# A helical minibinder on the loops of a 4-fold beta flower domain protein

The surface covered here is mostly loop, with two short strand positions and one helical position at its edge. It offers an exposed tyrosine patch, acidic side chains, and backbone groups open to hydrogen bonding. The target is a 4-fold beta flower domain-containing protein from a Chloroflexota bacterium, and the binder is a small helical protein that meets it with helices 1 and 4. All structures and binding effects described here were computed, not measured.

Target sequence: MAKKKRKERPGYIWNTYGDWCATLVDGHIWDLRGNWIGWIDENRDVYKADGEWIGTLSRDMRILRKRTARSRALQEHIPETPPKPELPARATLPPSFAELTYSEIDVLEEDPQAFQRISDLKKDMD

Starting binder sequence: LSLLMKEFLEEARKLIGDEEYYEAKRAFEESKNDEEILKVMRKLKKLVETKEGYPEFFFDVMIERMERIWKRHLERAERGLIQ

Here is the predicted structure of the unmutated complex.
């Protein structure tokens, strides 16, 4: 039998109001309908399927950015859509979220359509 | 006081004197629910919005955050009563 790493349990991505917004599995992000919508990198930076950076995944599993965060060029290396994993039908209860300072933005609260919106950014954003 | 109320007060302090600051702080401390907190925030915003150096977005954003907290608490109370 081939050795396999034990997969982590799915992560639930929330907004601050405790709504379940997406599911994280092995670094890839799936919407509630099971569509692949993005991924995170080793720094927990969150990218949409088109390569747009939208924020950083916090310890309490919200997508946060600083209010002053600058736009980034689109990520040109987009991973292949992974095979669809087993996804939960229901989330657990949301955790208690840390309060946000003014400088922190909950991306999915500010823009619930962030993953669906097609980026108009260009790679030469200077 | 919560982080939200502390941050709101700290920003307002840049625009008002000590008397008005301590009055607002006491009003927050005496608030018993989200609705009372919002009334204090709105009153304080009206006081500071005419001052030189008033920030363009801060007070409105923080009030909106508190409004969403209140709405969420009301929604959770309604679910609890139904369930």
């Amino acid at each position: 039998m081939a050795k396999k790493k034990r997969k982590e349990r799915p992560g639930y991505i929330w907004n601050t109001y405790g709504d379940w917004c997406a599911t994280l599995v092995d670094g890839h992000i799936w919407d509630l309908r099971g569509n692949w919508i993005g991924w995170i990198d080793e720094n927990r930076d969150v990218y949409k399927a088109d390569g747009e950076w939208i924020g950083t995944l916090s310890r309490d599993m919200r997508i946060l950015r600083k209010r002053t965060a600058r736009s980034r060029a689109l990520q040109e290396h987009i991973p292949e859509t992974p095979p669809k994993p087993e996804l939960p039908a229901r989330a657990t209860l949301p955790p208690s979220f840390a309060e946000l300072t003014y400088s922190e933005i909950d991306v999915l609260e500010e823009d619930p359509q962030a993953f669906q919106r097609i980026s108009d950014l260009k790679k030469d954003m200077d | 006081l919560s982080l939200l109320m502390k941050e709101f007060l700290e920003e307002a302090r840049k625009l008002i004197g000590d008397e008005e600051y301590y009055e607002a702080k006491r009003a927050f401390e005496e608030s018993k629910n989200d609705e009372e907190i919002l009334k204090v925030m709105r009153k304080l915003k009206k006081l500071v919005e005419t001052k030189e150096g008033y920030p363009e977005f801060f007070f409105d954003v923080m009030i909106e955050r508190m409004e969403r907290i209140w709405k969420r608490h009301l929604e959770r109370a309604e679910r609890g009563l139904i369930q």

In the starting model, the N-terminal end of helix 1 lay by target E99, while E7 on the same helix reached target T101 and Y102. On helix 4, binder F58, V61 and M62 covered target Y102. Further along, R65, R68 and R72 met the target's backbone, Y17 and E109. Each trial applied two changes to the running best, and a pair was kept only if the prediction improved.

## The Y102 patch and the start of helix 1

Trial 1 combined F58L and V61A. The pair was predicted to be strongly harmful, so the starting design remained the running best. Both residues sit on helix 4 and had packed against target Y102. The variant gave no trustworthy placement on the target, so its new contacts are unknown. A likely reason is that both replacements offered less nonpolar surface to the tyrosine, and leucine also lacks phenylalanine's aromatic ring.

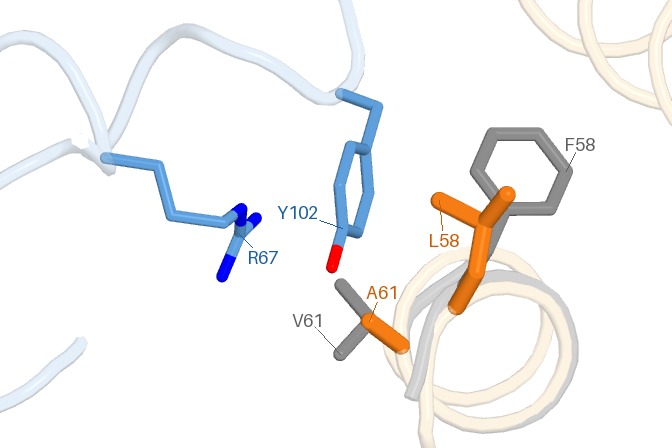
Binder changes F58L and V61A near target R67 and Y102, with old side chains gray, new ones orange and target residues blue, drawn on the earlier pose. Only one of the repeated predictions is pictured each time, with dashes for its possible hydrogen bonds; only those that persist from model to model count as bonds in the text.

Trial 2 joined S2T to L4M, at the binder's N-terminus. This was predicted to be harmful, though less severely than the first pair, and it was dropped. S2 had only grazed target E99, and L4 had met it through a backbone hydrogen bond, which does not depend directly on the side chain. Those contacts do not explain the loss, and the variant's own position was uncertain.

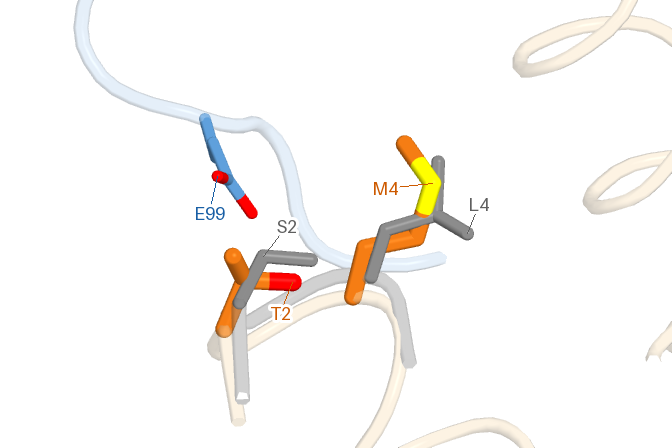
Binder changes S2T and L4M beside target E99, drawn on the earlier pose.

Trial 3 paired L3Y on helix 1 with R72V on helix 4. It was predicted to be very harmful, and the running best stood. L3 had packed on target E99 and bonded to it through its backbone; R72 had lain against target Y17 while its side chain hydrogen-bonded to that residue's backbone. Valine's side chain cannot make such a bond, which may account for part of the loss, but the two changes were not separated.

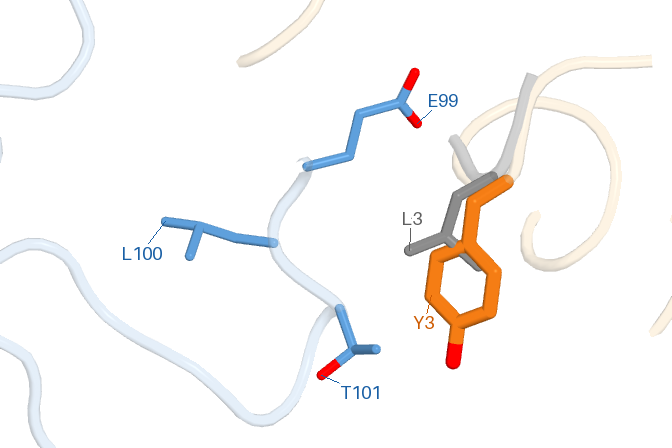
Binder change L3Y near target E99, L100 and T101, drawn on the earlier pose.

Trial 4 brought in S2F and F57L. Again the prediction was strongly harmful, and neither change was kept. Both positions are in loops and had made only marginal contact, S2 with target E99 and F57 with target Y102. Phenylalanine at position 2 would place a bulky nonpolar group by an acidic residue, a plausible mismatch, but the model could not place the variant reliably.

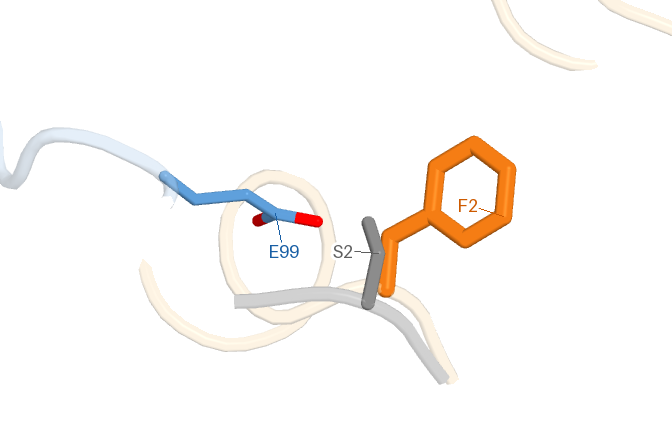
Binder change S2F beside target E99, drawn on the earlier pose.

## Along helix 4, with E7 opposite

Trial 5 tested F58V with R72Y. It was predicted to be markedly harmful, leaving the running best as it was. F58 had covered target Y102, and R72 had held target Y17. Valine is smaller than phenylalanine and not aromatic, while tyrosine lacks arginine's positive charge; either loss could matter. No dependable pose emerged to show which did.

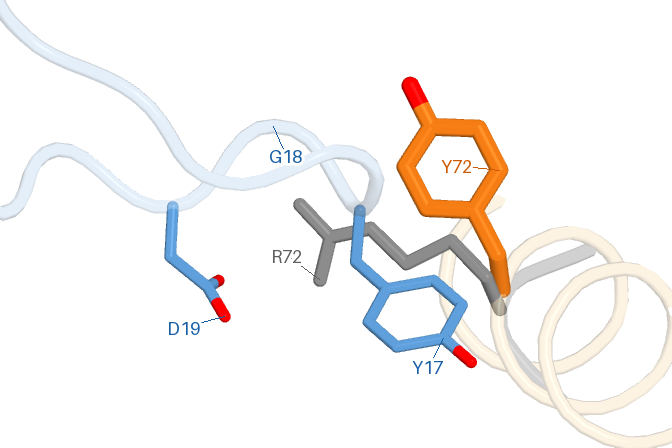
Binder change R72Y near target Y17, G18 and D19, drawn on the earlier pose.

Trial 6 made the changes V61S and M62I. The result was predicted to be strongly harmful, so both were discarded. These neighbours on helix 4 had both packed on target Y102. Serine is small and polar where valine had been nonpolar, which probably weakened that contact. Isoleucine stays nonpolar, so its share of the loss is harder to judge.

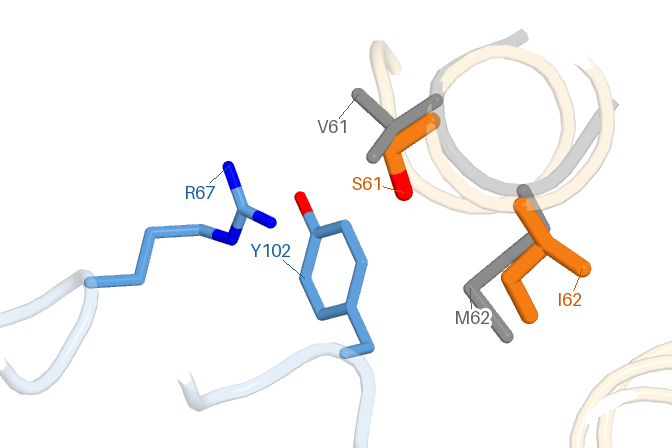
Binder changes V61S and M62I near target R67 and Y102, drawn on the earlier pose.

Trial 7 put E7D together with R72D. This, too, was predicted to be very harmful and was not carried forward. E7 had packed on target T101 and Y102, its side chain hydrogen-bonding to the backbone of Y102. Aspartate keeps the negative charge but is shorter, so it may not have reached. At position 72, the change replaced a positive charge with a negative one, and the pair leaves the two effects entangled.

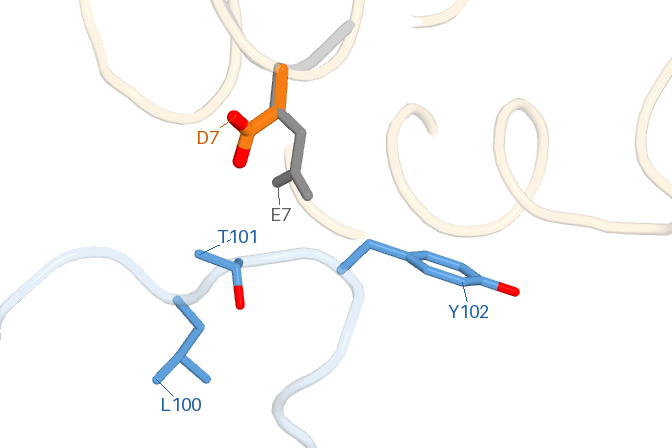
Binder change E7D near target L100, T101 and Y102, drawn on the earlier pose.

Trial 8 kept the same E7D but set it beside V61E. Predicted harm was again large, and the running best did not move. V61 had given target Y102 a nonpolar partner; glutamate would put a charge there instead. That is a reasonable source of trouble, though the shorter acid at position 7 could have contributed as well.

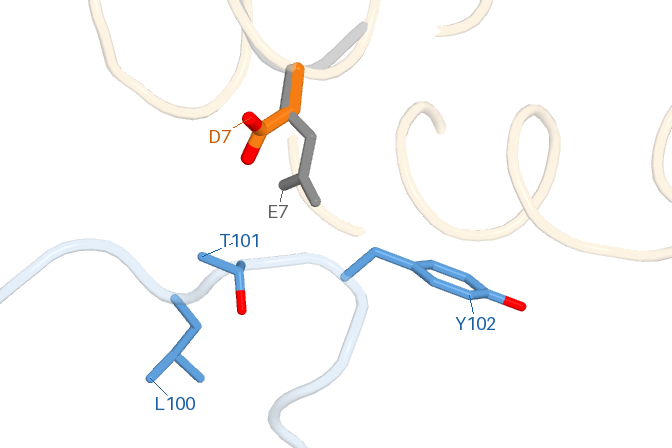
Binder change E7D, here tested with V61E, near target L100, T101 and Y102, drawn on the earlier pose.

## Around E99

Trial 9 introduced L4A on helix 1 and I69K on helix 4. The pair was predicted to be strongly helpful and became the new running best. L4's backbone bond to target E99 gave way to packing by A4. I69 had made no steady contact, whereas K69 formed a salt bridge with E99 and a side-chain hydrogen bond to the backbone of F97. S2 also gained a hydrogen bond to E99, and M62 now packed on T101 too, while L3 lost its backbone bond. The opposite charges of K69 and E99 offer a likely reason, but the gain belongs to the pair.

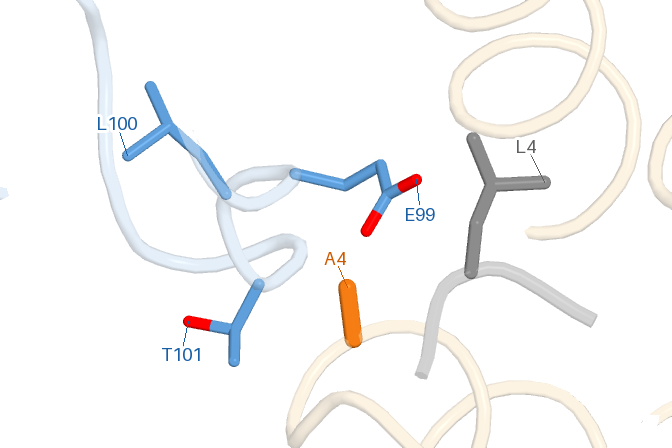
Binder change L4A near target E99, L100 and T101.

Trial 10 altered helix 4 with K69Y and R72T. It was predicted to be severely harmful, so K69 and R72 stayed. In the running best, K69 paired with target E99, and R72 packed on target Y17 and formed a salt bridge with D19. Both replacements are uncharged, so a loss of attraction to these acidic residues is the simplest inference, although the new pose was unreliable.

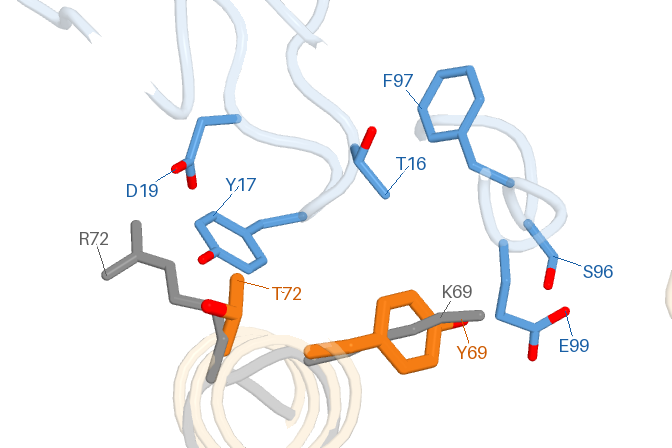
Binder changes K69Y and R72T near target T16, Y17, D19, S96, F97 and E99, drawn on the earlier pose.

Trial 11 coupled M5V with F58H. The prediction was strongly harmful, and the pair was rejected. M5 had only brushed target E99, while F58 had packed on target Y102. Histidine is smaller and more polar than phenylalanine, which may suit the tyrosine patch less well. The variant's contacts could not be read with confidence.

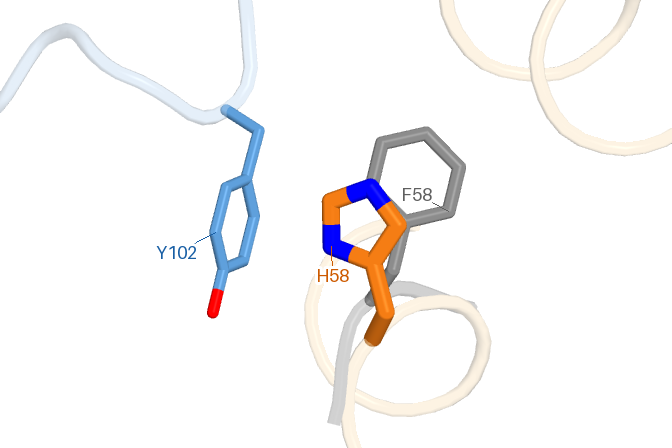
Binder change F58H beside target Y102, drawn on the earlier pose.

## R65 and its neighbours

Trial 12 cut two side chains back to alanine: L3A and R65A. It was predicted to be very harmful, and both were dropped. Position 3 grazed target T101 before and after. R65, however, had used its side chain to hydrogen-bond to the backbone of target T101 and E104, and A65 made no steady contact. The lost bonds are the likelier cause, though the changes were not tested apart.

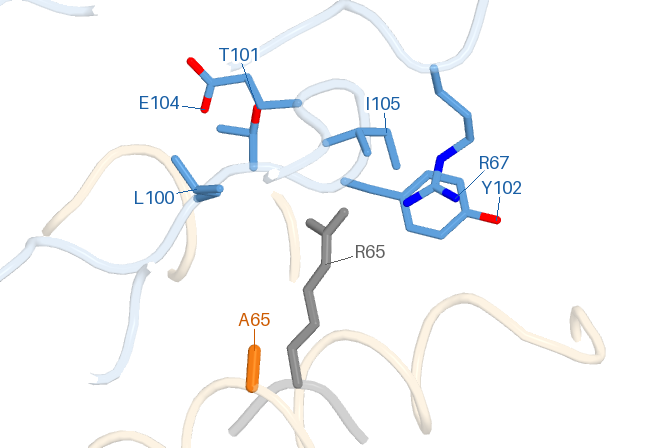
Binder change R65A near target R67, L100, T101, Y102, E104 and I105.

Trial 13 combined F58I and R65Y. Harm was predicted to be large once more, and the running best held. R65 lies near target R67, a like charge, yet it also held two backbone groups. Tyrosine has fewer hydrogen-bonding groups than arginine and probably could not replace both bonds. Isoleucine at position 58 also removed the aromatic ring facing target Y102.

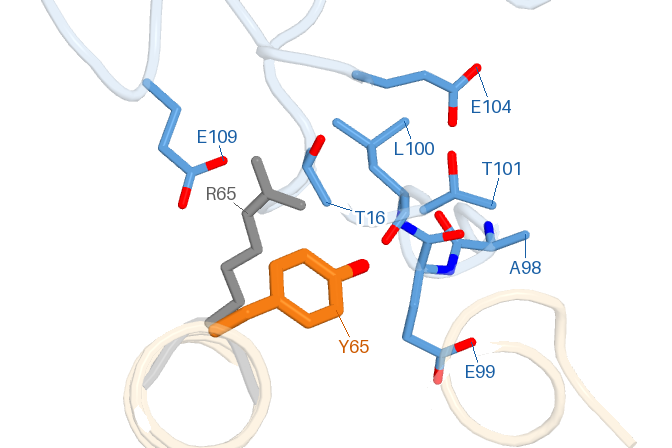
Binder change R65Y near target T16, A98, E99, L100, T101, E104 and E109, drawn on the earlier pose.

Trial 14 repeated R65Y, now with M62H. It was predicted to be strongly harmful and went no further. M62 had packed on target T101 and Y102, and histidine is the more polar side chain. Losing arginine's bonds again offers a sensible explanation, but the altered partner at position 62 prevents a clean assignment.

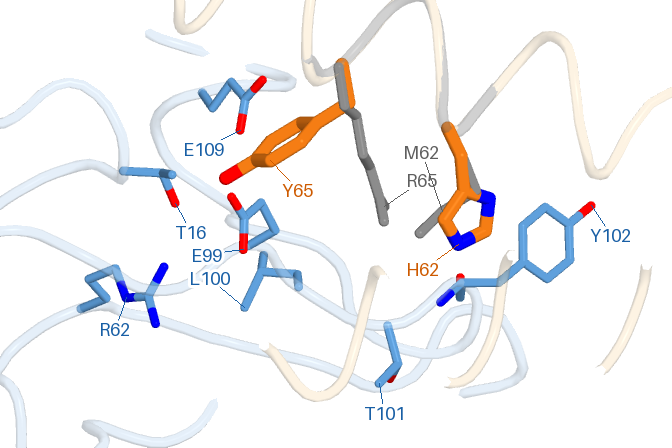
Binder changes M62H and R65Y near target T16, R62, E99, L100, T101, Y102 and E109, drawn on the earlier pose.

## The two ends of the interface

Trial 15 changed neighbours on helix 1, A4G and M5E. The pair was predicted to be very harmful, so A4 and M5 were retained. A4 had packed on target E99, and M5 had lightly touched it. Glutamate at position 5 would bring a second negative charge close to E99, a likely source of repulsion, while glycine removed the small side chain that had packed there.

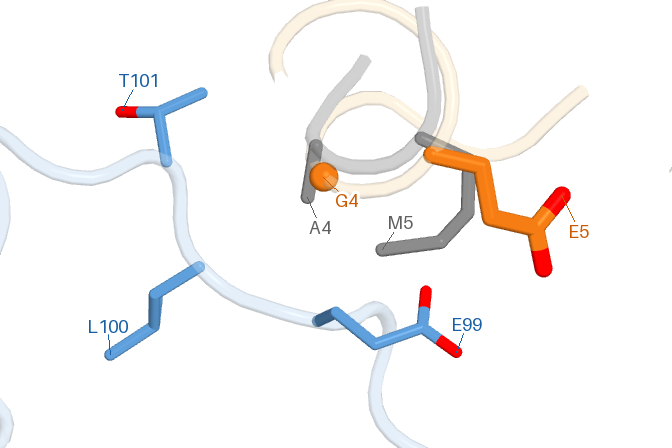
Binder changes A4G and M5E near target E99, L100 and T101, drawn on the earlier pose.

Trial 16 placed M66R and R76Y on helix 4. Together they were predicted to be helpful, and they became part of the running best. M66 had packed on target E99; R66 kept that contact and added a salt bridge, while K69 lost its own. At position 76, a side-chain bond to the backbone of Y17 was exchanged for one to the backbone of G18. The charge match at E99 may explain the gain, but Y76 could have helped too.

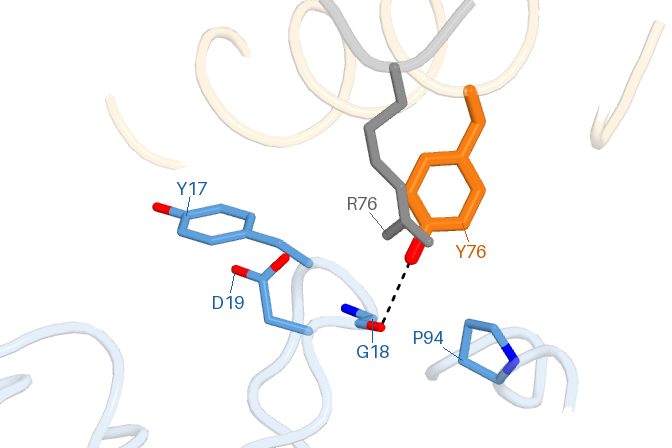
Binder change R76Y near target Y17, G18, D19 and P94.

Trial 17 joined F57D, in the loop before helix 4, to R68K. This was predicted to be helpful, and both changes were kept. F57 had barely met target Y102; D57 packed on it and hydrogen-bonded to it. K68 preserved the salt bridge to target E109 but gave up R68's packing on Y17. The new polar contact at Y102 is a probable reason, though the pair was not split.

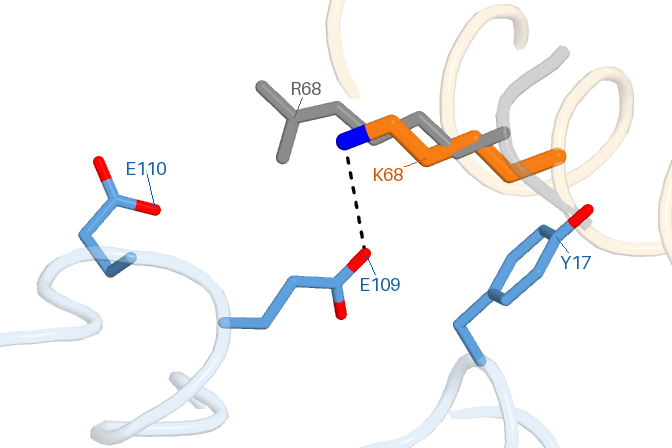
Binder change R68K near target Y17, E109 and E110.

The product of Trial 17 was the overall best, predicted to be far better than the start, with a confidently modelled interface. It carried L4A, F57D, M66R, R68K, I69K and R76Y.

Final binder sequence: LSLAMKEFLEEARKLIGDEEYYEAKRAFEESKNDEEILKVMRKLKKLVETKEGYPEDFFDVMIERREKKWKRHLEYAERGLIQ

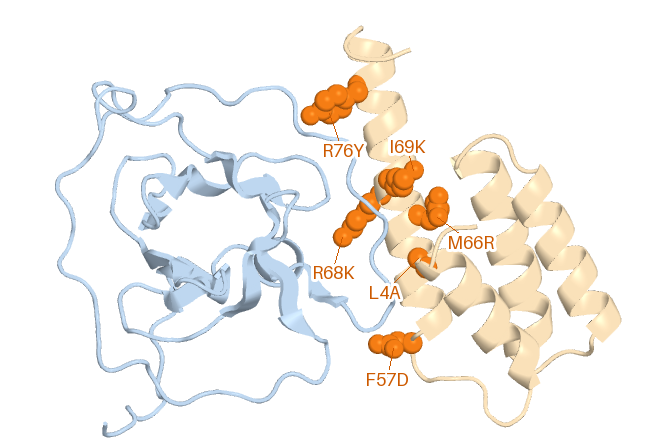
The whole final complex, with the target pale blue, the binder pale orange, and side chains that differ from the start as orange spheres.

## What this target wants from a binder

The predictions favor an aromatic, nonpolar cover over target Y102. F58 was the best residue tried at its position, and V61 and M62 completed the patch; smaller, polar or charged substitutes all came in losing pairs. At the patch's edge, D57 added a hydrogen bond. E7 was favored over the shorter aspartate for reaching the backbone of Y102.

Near target E99, the predictions favor positive charge from helix 4, carried by R66 in the final model, with small A4 and polar S2 on helix 1. Extra negative charge there looks unwise. R65 should keep its long, hydrogen-bonding side chain for the backbone of T101 and E104, despite nearby R67. R72 should stay arginine to hold Y17, where E75 also bonded, and a positive residue at 68 suits E109. Y76 finished against P94.

Because every trial changed two residues, these lessons are firmest where a position failed with several partners, as at 58, 61, 65 and 72. They are more tentative for the individual gains at 4, 57, 66, 68, 69 and 76.